The starting design is a 66-residue minibinder with four helices, set against eukaryotic translation initiation factor 4E from Harpellales. All structures here are computer models, and every outcome is a prediction drawn from them, with nothing measured.

Target: MAAVDDSIKTVFTEPVNYNVVHPLQNEWTLWYDNPNKKTSQQNWTQNLKELVTVRTVEDFWSVINSTSMVNEIPLGSNYHLFKKGIKPMWEDKANEKGGKWSCTFNRNNADTINDVWINAILALIGENYDSDEICGIVFSNRKVCFRIGLWIKSHSNRPECDKIGAKFKSSMGSAAEKFDYQPHNKGA

Starting binder: MITEKQAEEIYFKAMELLSKGYSPEETVEILKKEFGIEDMDSKVLNMYYKGMDLNDAIELLLDQKN

This is the structural model for those sequences.
């Protein structure tokens, strides 16, 4: 729970060198889309916006502080946080043979969902899953629920997939429901 | 046109089918037949084959039908 605050305090409370930045293990790209504004199948991918790529802890917090929190994004929209170079589309080479661990939150969790999301993306950029299989994570704001999906690149390593799922489940908190793995396509 | 309650039912049924291992094509066909939505397969699968997550493609169709 306090790992975010403890991590940040450690970084900021040991200022022997004021110019030090703290690189992330991977670079992560934030994307946004709202397919709900389009009625034509031909235009849906044009709504997918690449916003920014973060490379350091400092960049990450700058982005968080300058973007809308997940309980404030429009209904029907998504945030995607993916390793640089992986598009948040199942047909991306990194995703096509994989799937996602998914869970939902009742909308009455609007007051707490921001903290859930922040903890989820900190776990991602902090490499808490300890796996090269991680592709990214998606937040979805929907009329019926909030949804979080953790995308992984391969299900052929089933024990690794299940281990990631267990960590995902434990990190989502007690309000999360309907934990399921969904391959992106049957042939995967 | 479908109601909001029907849209919710279809959405969660889709999640259930996918979690049980049904393919996108099987899932859409089951939903089409069960809920009587004639163009579900053609519209949803077109978006899916262009890379959209299947859940999002279904939700987009349902919003168009509501």
């Amino acid at each position: 729970m306090a790992a975010v605050d403890d991590s940040i305090k450690t970084v900021f409370t040991e200022p022997v060198n004021y110019n030090v930045v703290h690189p992330l293990q991977n670079e992560w790209t934030l994307w946004y889309d709202n397919p709900n504004k389009k009625t034509s199948q031909q235009n849906w991918t044009q709504n997918l916006k690449e916003l920014v790529t973060v490379r350091t802890v400092e960049d990450f917090w700058s982005v968080i502080n300058s973007t809308s929190m997940v309980n404030e994004i429009p209904l029907g929209s998504n945030y995607h946080l993916f390793k640089k170079g992986i598009k948040p589309m199942w047909e991306d080479k990194a995703n096509e043979k994989g799937g996602k661990w998914s869970c939902t939150f009742n909308r009455n969790n609007a007051d707490t969902i921001n903290d859930v999301w922040i903890n989820a993306i900190l776990a991602l950029i902090g490499e808490n899953y300890d796996s090269d299989e991680i592709c990214g994570i998606v937040f979805s704001n929907r009329k019926v629920c909030f949804r979080i999906g953790l995308w992984i690149k391969s299900h052929s390593n089933r024990p690794e997939c299940d281990k990631i799922g267990a960590k995902f489940k434990s990190s989502m908190g007690s309000a999360a429901e309907k934990f399921d793995y969904q391959p992106h396509n049957k042939g995967a | 046109m479908i109601t909001e309650k029907q849209a919710e039912e279809i959405y969660f049924k889709a999640m259930e089918l996918l979690s049980k291992g049904y393919s996108p094509e099987e899932t859409v066909e089951i939903l089409k037949k069960e809920f009587g939505i004639e163009d579900m397969d053609s519209k949803v699968l077109n978006m899916y084959y262009k890379g959209m997550d299947l859940n999002d493609a279904i939700e987009l169709l349902l919003d168009q039908k509501n």

The binder's first helix lays Tyr11, Phe12, Met15 and Leu18 across the target's strands and the loop bearing Val144. Its third helix and the following loop meet the target's Gln41, Trp44 and Trp90. Nearby, the binder's Asp53, Asp56 and Glu59 form salt bridges with a basic patch made of the target's Lys100, Arg142 and Arg147.

## Mutant 1: Met15Leu and Ser42Asp

With Met15Leu and Ser42Asp, the modelled interface deteriorates. The binder's Met15 had rested on the target's Thr104, while Ser42 in the third helix grazed the target's Gln41. The mutant cannot be placed reliably, and either the branched leucine or the added charge could be responsible. The starting design remains the running best.

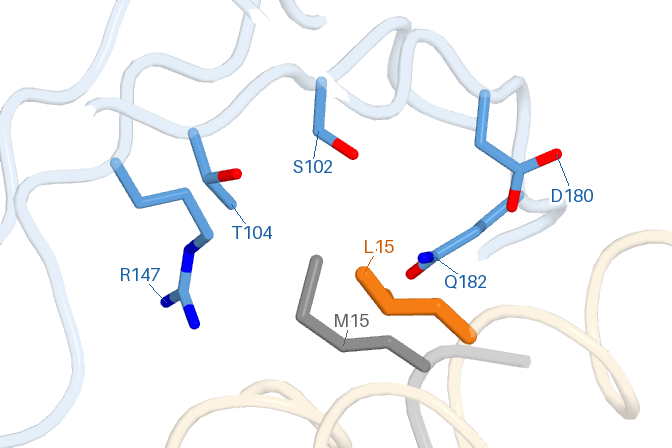
Met15Leu near the target's Thr104 and Gln182, with the old side chain gray, the new one orange and target residues blue. The close-ups each come from a single predicted structure, whose polar contacts are dashed; the text counts only contacts that most of the models share.

## Mutant 2: Lys50Trp

Lys50Trp is predicted to be damaging and is dropped. This third-helix lysine only brushed the target's Trp44, Thr45, Met89 and Glu91. No dependable binding position emerges with tryptophan, perhaps because a rigid ring fits less easily than a flexible, charged chain.

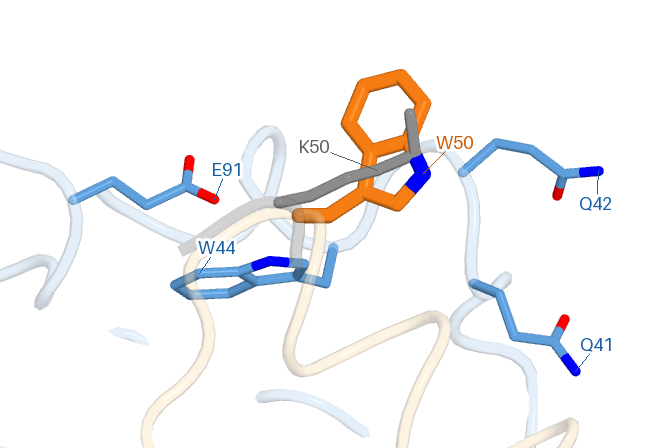
Lys50Trp with the target's Gln41, Gln42, Trp44 and Glu91.

## Mutant 3: Tyr49Phe and Met52Leu

Pairing Tyr49Phe with Met52Leu makes the modelled interface deteriorate sharply. The binder's Tyr49 lay at the fringe of the target's Trp90 and Glu91, and its loop residue Met52 leaned on the target's Trp44. The placement becomes uncertain, whether from the missing hydroxyl or the shorter, branched leucine. Neither is kept.

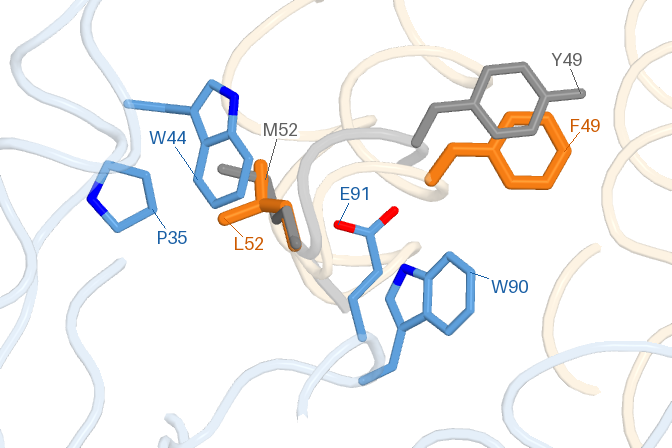
Tyr49Phe and Met52Leu, laid onto the earlier pose, near the target's Trp44, Trp90 and Glu91.

## Mutant 4: Asn55Gln and Gln64His

Asn55Gln with Gln64His is predicted to be advantageous, giving a new running best. Both sit in the fourth helix, and both trade a hydrogen bond for a faint contact. Position 55 leaves the target's Lys100 for Arg147, and position 64 leaves the backbone of the target's Thr39 for Asn36.

Elsewhere, the binder's Pro24 settles against the target's Lys186, and its Glu59 swaps a salt bridge to the target's Arg142 for a hydrogen bond to the Lys143 backbone. This mix of gains and losses does not clearly explain the result or single out either mutation.

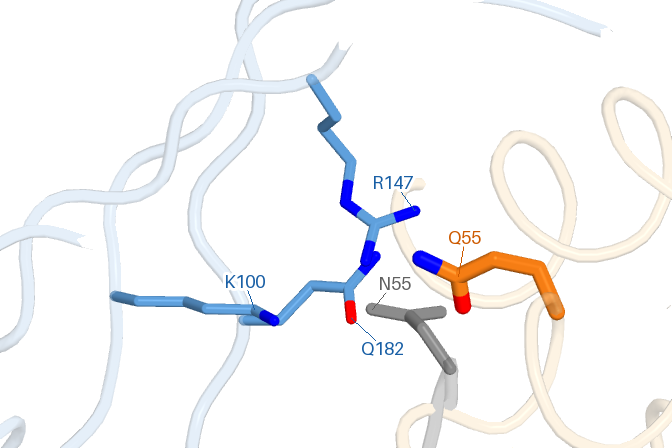
Asn55Gln with the target's Lys100, Arg147 and Gln182.

## Mutant 5: Met15Phe

Met15Phe is predicted to be severely damaging and is not carried forward. An aromatic ring replaces the pliable methionine that lay against the target's Thr104. The model finds no trustworthy arrangement, which suggests that this version of the binder does not readily accommodate the ring.

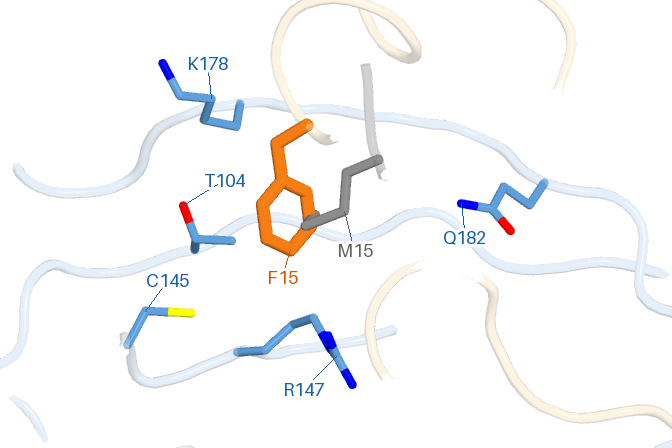
Met15Phe near the target's Thr104, Lys178 and Gln182.

## Mutant 6: Ser19Arg and Pro24Trp

The modelled interface deteriorates badly under Ser19Arg and Pro24Trp, so the running best stands. The binder's Ser19, in the first helix, sat against the target's Asp180, and Pro24, in the second, against the target's Lys186. Arginine might seem a natural partner for aspartate, but both replacements add considerable bulk, and no reliable complex results.

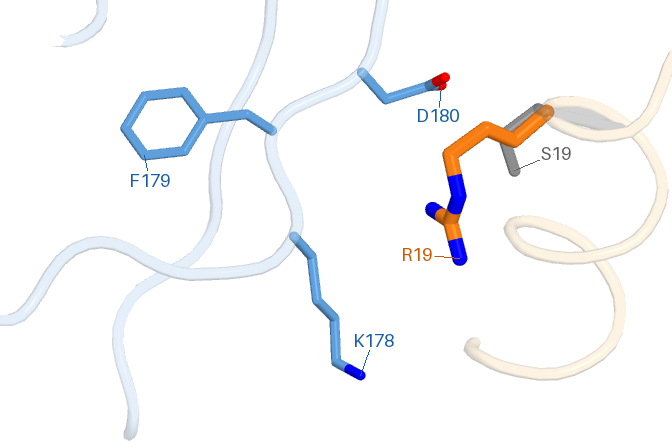
Ser19Arg, laid onto the earlier pose, with the target's Lys178, Phe179 and Asp180.

## Mutant 7: Leu54Val

Leu54Val is predicted to be damaging, and leucine stays. This fourth-helix residue had no lasting contact with the target, while valine just reaches the target's Gln182 as the binder moves. The binder's Met15 and Ser19 pick up the target's Lys178, but its Phe12 loses Cys145 and Lys178, and its Leu18 loses Gln182. The cost seems to come indirectly, through the first helix.

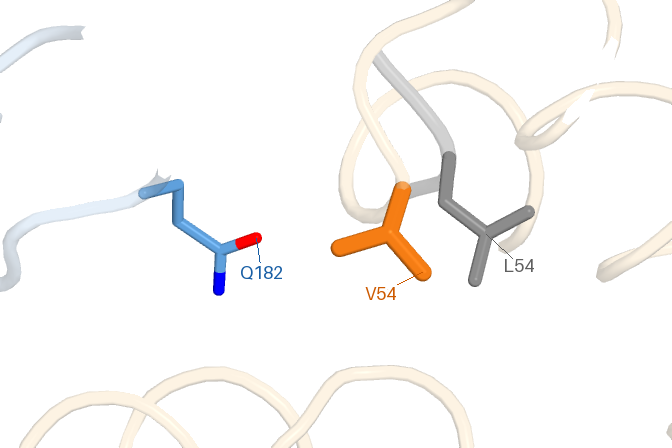
Leu54Val beside the target's Gln182.

## Mutant 8: Tyr48Ser and Gly51Phe

Together, Tyr48Ser and Gly51Phe are predicted to be very damaging and are discarded. The binder's Tyr48 rested on the target's Trp90 and hydrogen-bonded to the Lys186 backbone, while its Gly51 skimmed the target's Trp44 and Trp90. One mutation removes a contacting ring and the other inserts a ring into a close-lying loop. Either could explain why the placement turns uncertain.

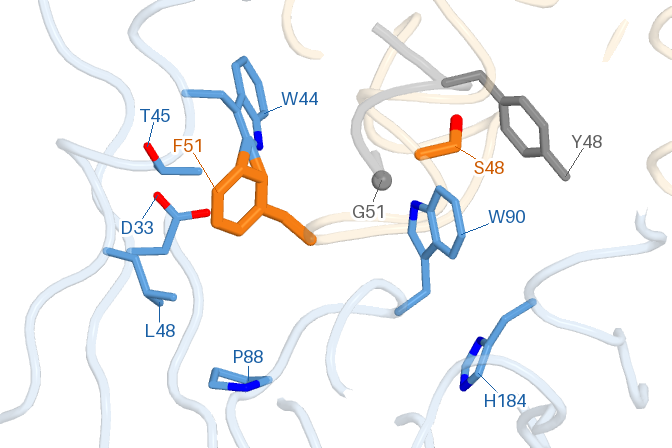
Tyr48Ser and Gly51Phe near the target's Trp44, Trp90 and His184.

## Mutant 9: Gly21Glu

With Gly21Glu, the modelled interface deteriorates greatly. This glycine, in the loop after the first helix, made a backbone hydrogen bond to the target's Lys186. Glutamate finds no stable partner, and the binder's Glu8, Phe12 and Pro24 lose the target's Val144, Cys145 and Lys186, respectively. The turn may rely on backbone angles that glycine adopts most easily, and glycine is retained.

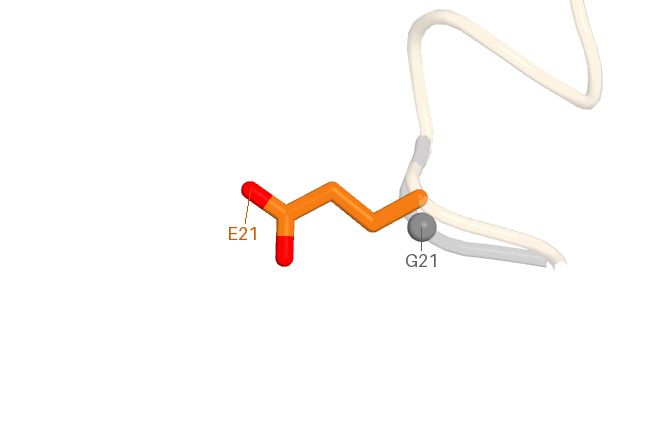
Gly21Glu, with the old binder laid onto the new pose and no target residue near enough to draw.

## Mutant 10: Tyr11Phe and Glu25Pro

Tyr11Phe plus Glu25Pro is predicted to be damaging, leaving the running best unchanged. The ring at binder position 11 still meets the target's Val144 and Cys145, but without its hydroxyl it loses the hydrogen bond to Arg147. Proline, in the second helix, gives up glutamate's light touch on the target's Gly187 and Ala188. The binder also repositions, and neither mutation can be blamed individually.

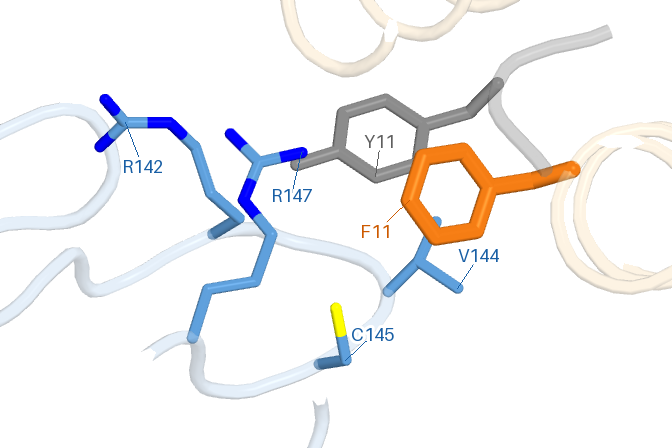
Tyr11Phe with the target's Arg142, Val144, Cys145 and Arg147.

## Mutant 11: Met15Phe and Thr27Val

With Met15Phe and Thr27Val, the modelled interface improves, and this mutant becomes the running best. Where methionine met only the target's Thr104, phenylalanine spreads across Ser102, Thr104, Lys178 and Phe179, and its backbone hydrogen-bonds to Gln182. The binder's Ser19 also bonds to the target's Gln182, and its Tyr48 regains a backbone hydrogen bond to the target's Trp90, though some contacts elsewhere lapse.

Met15Phe alone fared badly on this same background, so Thr27Val makes the difference, although neither residue at 27 holds a contact with the target. Replacing a hydroxyl with a methyl in the second helix may adjust the binder's own packing so that the ring can settle. Thr27Val is untested on its own.

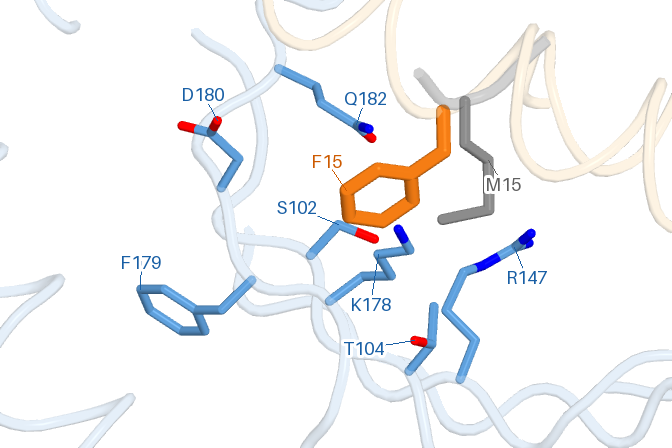
Met15Phe among the target's Ser102, Thr104, Lys178, Phe179 and Gln182.

## Mutant 12: Phe12Lys and Lys50Ile

Phe12Lys combined with Lys50Ile is predicted to be highly damaging. The binder's Phe12 lay against the target's Val144 and Lys178, and its Lys50 hydrogen-bonded to the backbone of the target's Gln42. The mutant puts a positive charge beside a target lysine and removes a hydrogen-bonding side chain. It cannot be positioned with confidence, and neither mutation is kept.

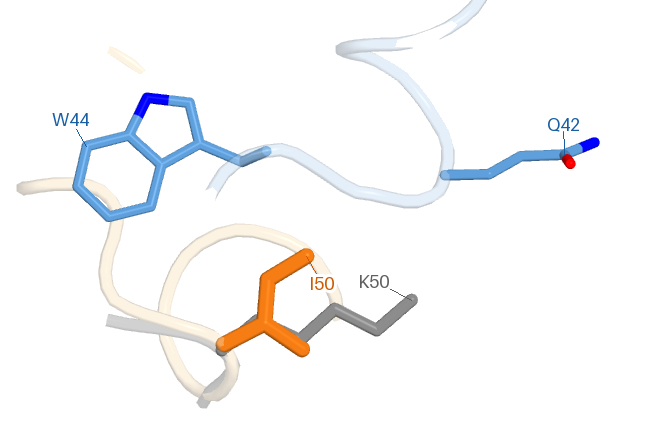
Lys50Ile, laid onto the earlier pose, with the target's Gln42 and Trp44.

## Mutant 13: Tyr48Phe and Gly51Val

Under Tyr48Phe and Gly51Val, the modelled interface deteriorates steeply, and both are dropped. Phenylalanine preserves the ring that met the target's Trp90 but lacks the hydroxyl for bonding to the His184 backbone. Valine adds bulk where glycine passed close to the target's Trp44 and Trp90. The complex is again unresolved, and since these two binder positions have only changed together, their effects cannot be separated.

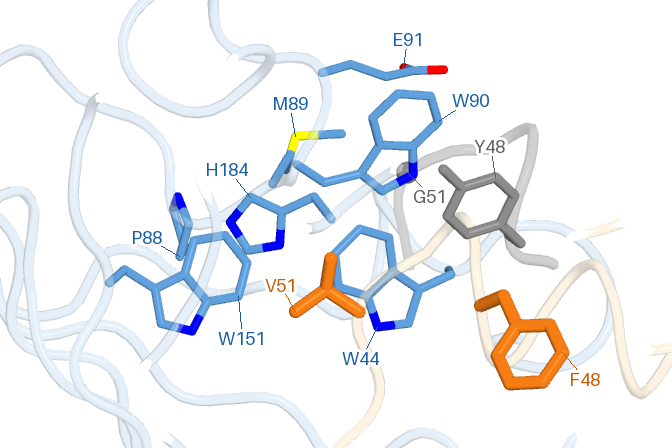
Gly51Val and Tyr48Phe, laid onto the earlier pose, near the target's Trp44, Trp90 and His184.

## Mutant 14: Glu8Asp

Glu8Asp is predicted to be strongly damaging, so glutamate stays. It had rested against the target's Val144 from the first helix, and with aspartate no convincing placement is found. The charge is unchanged, which points to aspartate's shorter reach or its weaker tendency to form a helix.

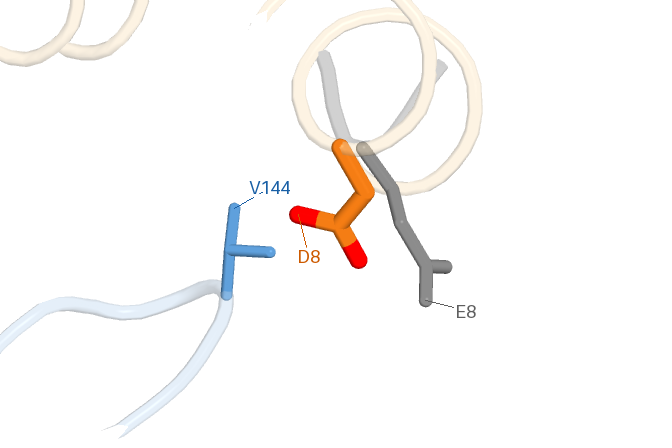
Glu8Asp, laid onto the earlier pose, beside the target's Val144.

## Mutant 15: Ala7Phe and Phe12Arg

Ala7Phe and Phe12Arg cause the modelled interface to deteriorate heavily, and the running best holds. The binder's Ala7 only grazed the target's Val144, while Phe12 covered both Val144 and Lys178. The placement becomes unreliable, possibly through crowding at position 7 or the exchange of a ring for a charge at 12.

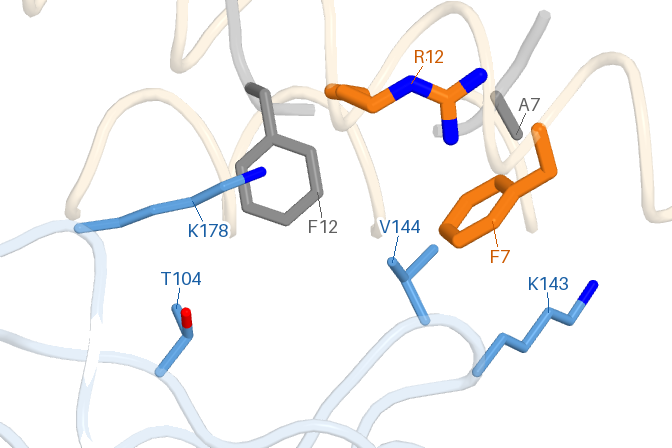
Phe12Arg and Ala7Phe near the target's Thr104, Val144 and Lys178.

## Mutant 16: Leu18His

Leu18His is predicted to be very damaging and is set aside. Histidine keeps leucine's contact with the target's Gln182 and adds a hydrogen bond to Asp180. However, the binder slips, and its Phe15 loses the target's Ser102 and Phe179 along with the backbone bond to Gln182. The new polar contact apparently cannot repay the disturbance to its neighbor.

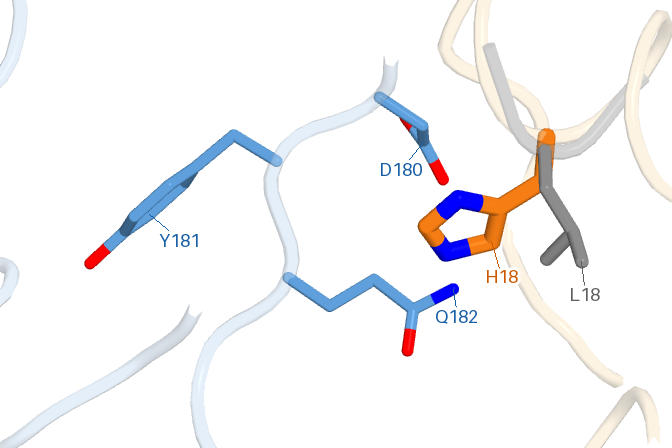
Leu18His with the target's Asp180, Tyr181 and Gln182, the old binder laid onto the new pose.

## Mutant 17: Leu54Val

Leu54Val is now predicted to be advantageous and joins the running best. Neither leucine nor valine keeps a contact with the target here, so the contacts offer no explanation. The same mutation was unfavorable before the binder carried Phe15 and Val27, hinting that its effect depends on packing within the binder.

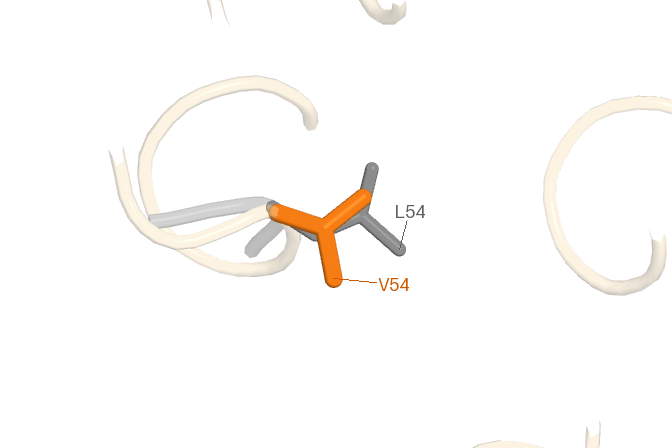
Leu54Val, with no target residue close enough to be drawn.

## Mutant 18: Phe12Glu

With Phe12Glu, the modelled interface deteriorates markedly, and phenylalanine is retained. Its ring had spanned the target's Thr104, Val144 and Lys178. Glutamate forms a salt bridge with Lys178 but abandons the other contacts, and the binder's Phe15 comes away from the target's Ser102, Thr104 and Phe179. Every charged replacement at 12 has fared poorly, and this one, made alone, suggests that nonpolar coverage matters more than charge pairing.

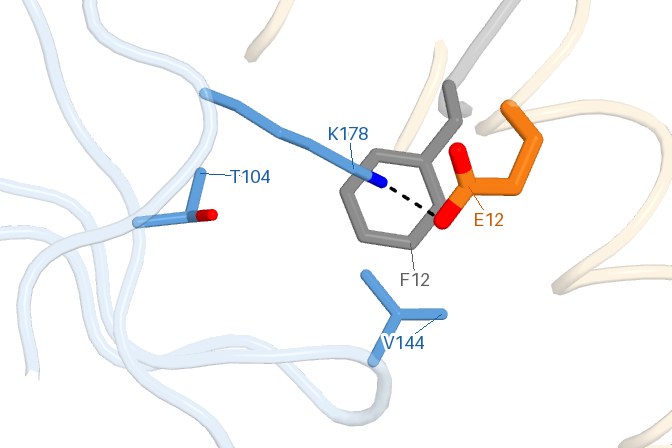
Phe12Glu with the target's Thr104, Val144 and Lys178.

## The final design and the target's preferences

The overall best is mutant 17, which carries Met15Phe, Thr27Val, Leu54Val, Asn55Gln and Gln64His. Its interface is confidently modelled, and its predicted binding is far better than that of the starting design.

Final binder: MITEKQAEEIYFKAFELLSKGYSPEEVVEILKKEFGIEDMDSKVLNMYYKGMDVQDAIELLLDHKN

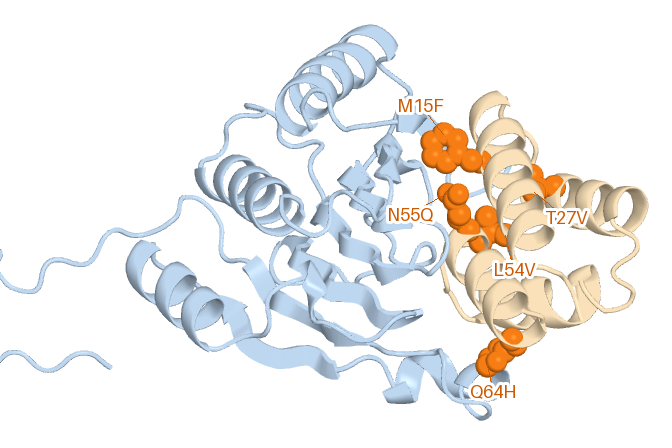
The final complex, with the target pale blue, the binder pale orange and side chains that differ from the start as orange spheres.

The predictions favor a largely nonpolar face on the binder's first helix. Tyr11 and Phe12 cover the target's Val144 region, Phe15 lies across the strands around Thr104, and Leu18 meets Gln182, with the full length of Glu8 at the edge. The ring at 15 is favored only alongside Val27, and Val54 only once both are present.

The rest of the modelled interface uses the binder's Tyr48 and a tiny Gly51 against the target's Trp90, a flexible Lys50 and Met52 near Trp44, and Gly21 in the first turn. The binder's acidic Asp53, Asp56 and Glu59 complement the target's Lys100, Arg142 and Arg147, though they were never varied.

The predictions argue against charge at binder position 12, histidine at 18, a shortened side chain at 8, tryptophan at 50 and glutamate at 21. Less certainly, they also disfavor bulk at 19, 24 or 51. Above all, they discourage gaining a hydrogen bond or salt bridge at the expense of the first helix's close fit.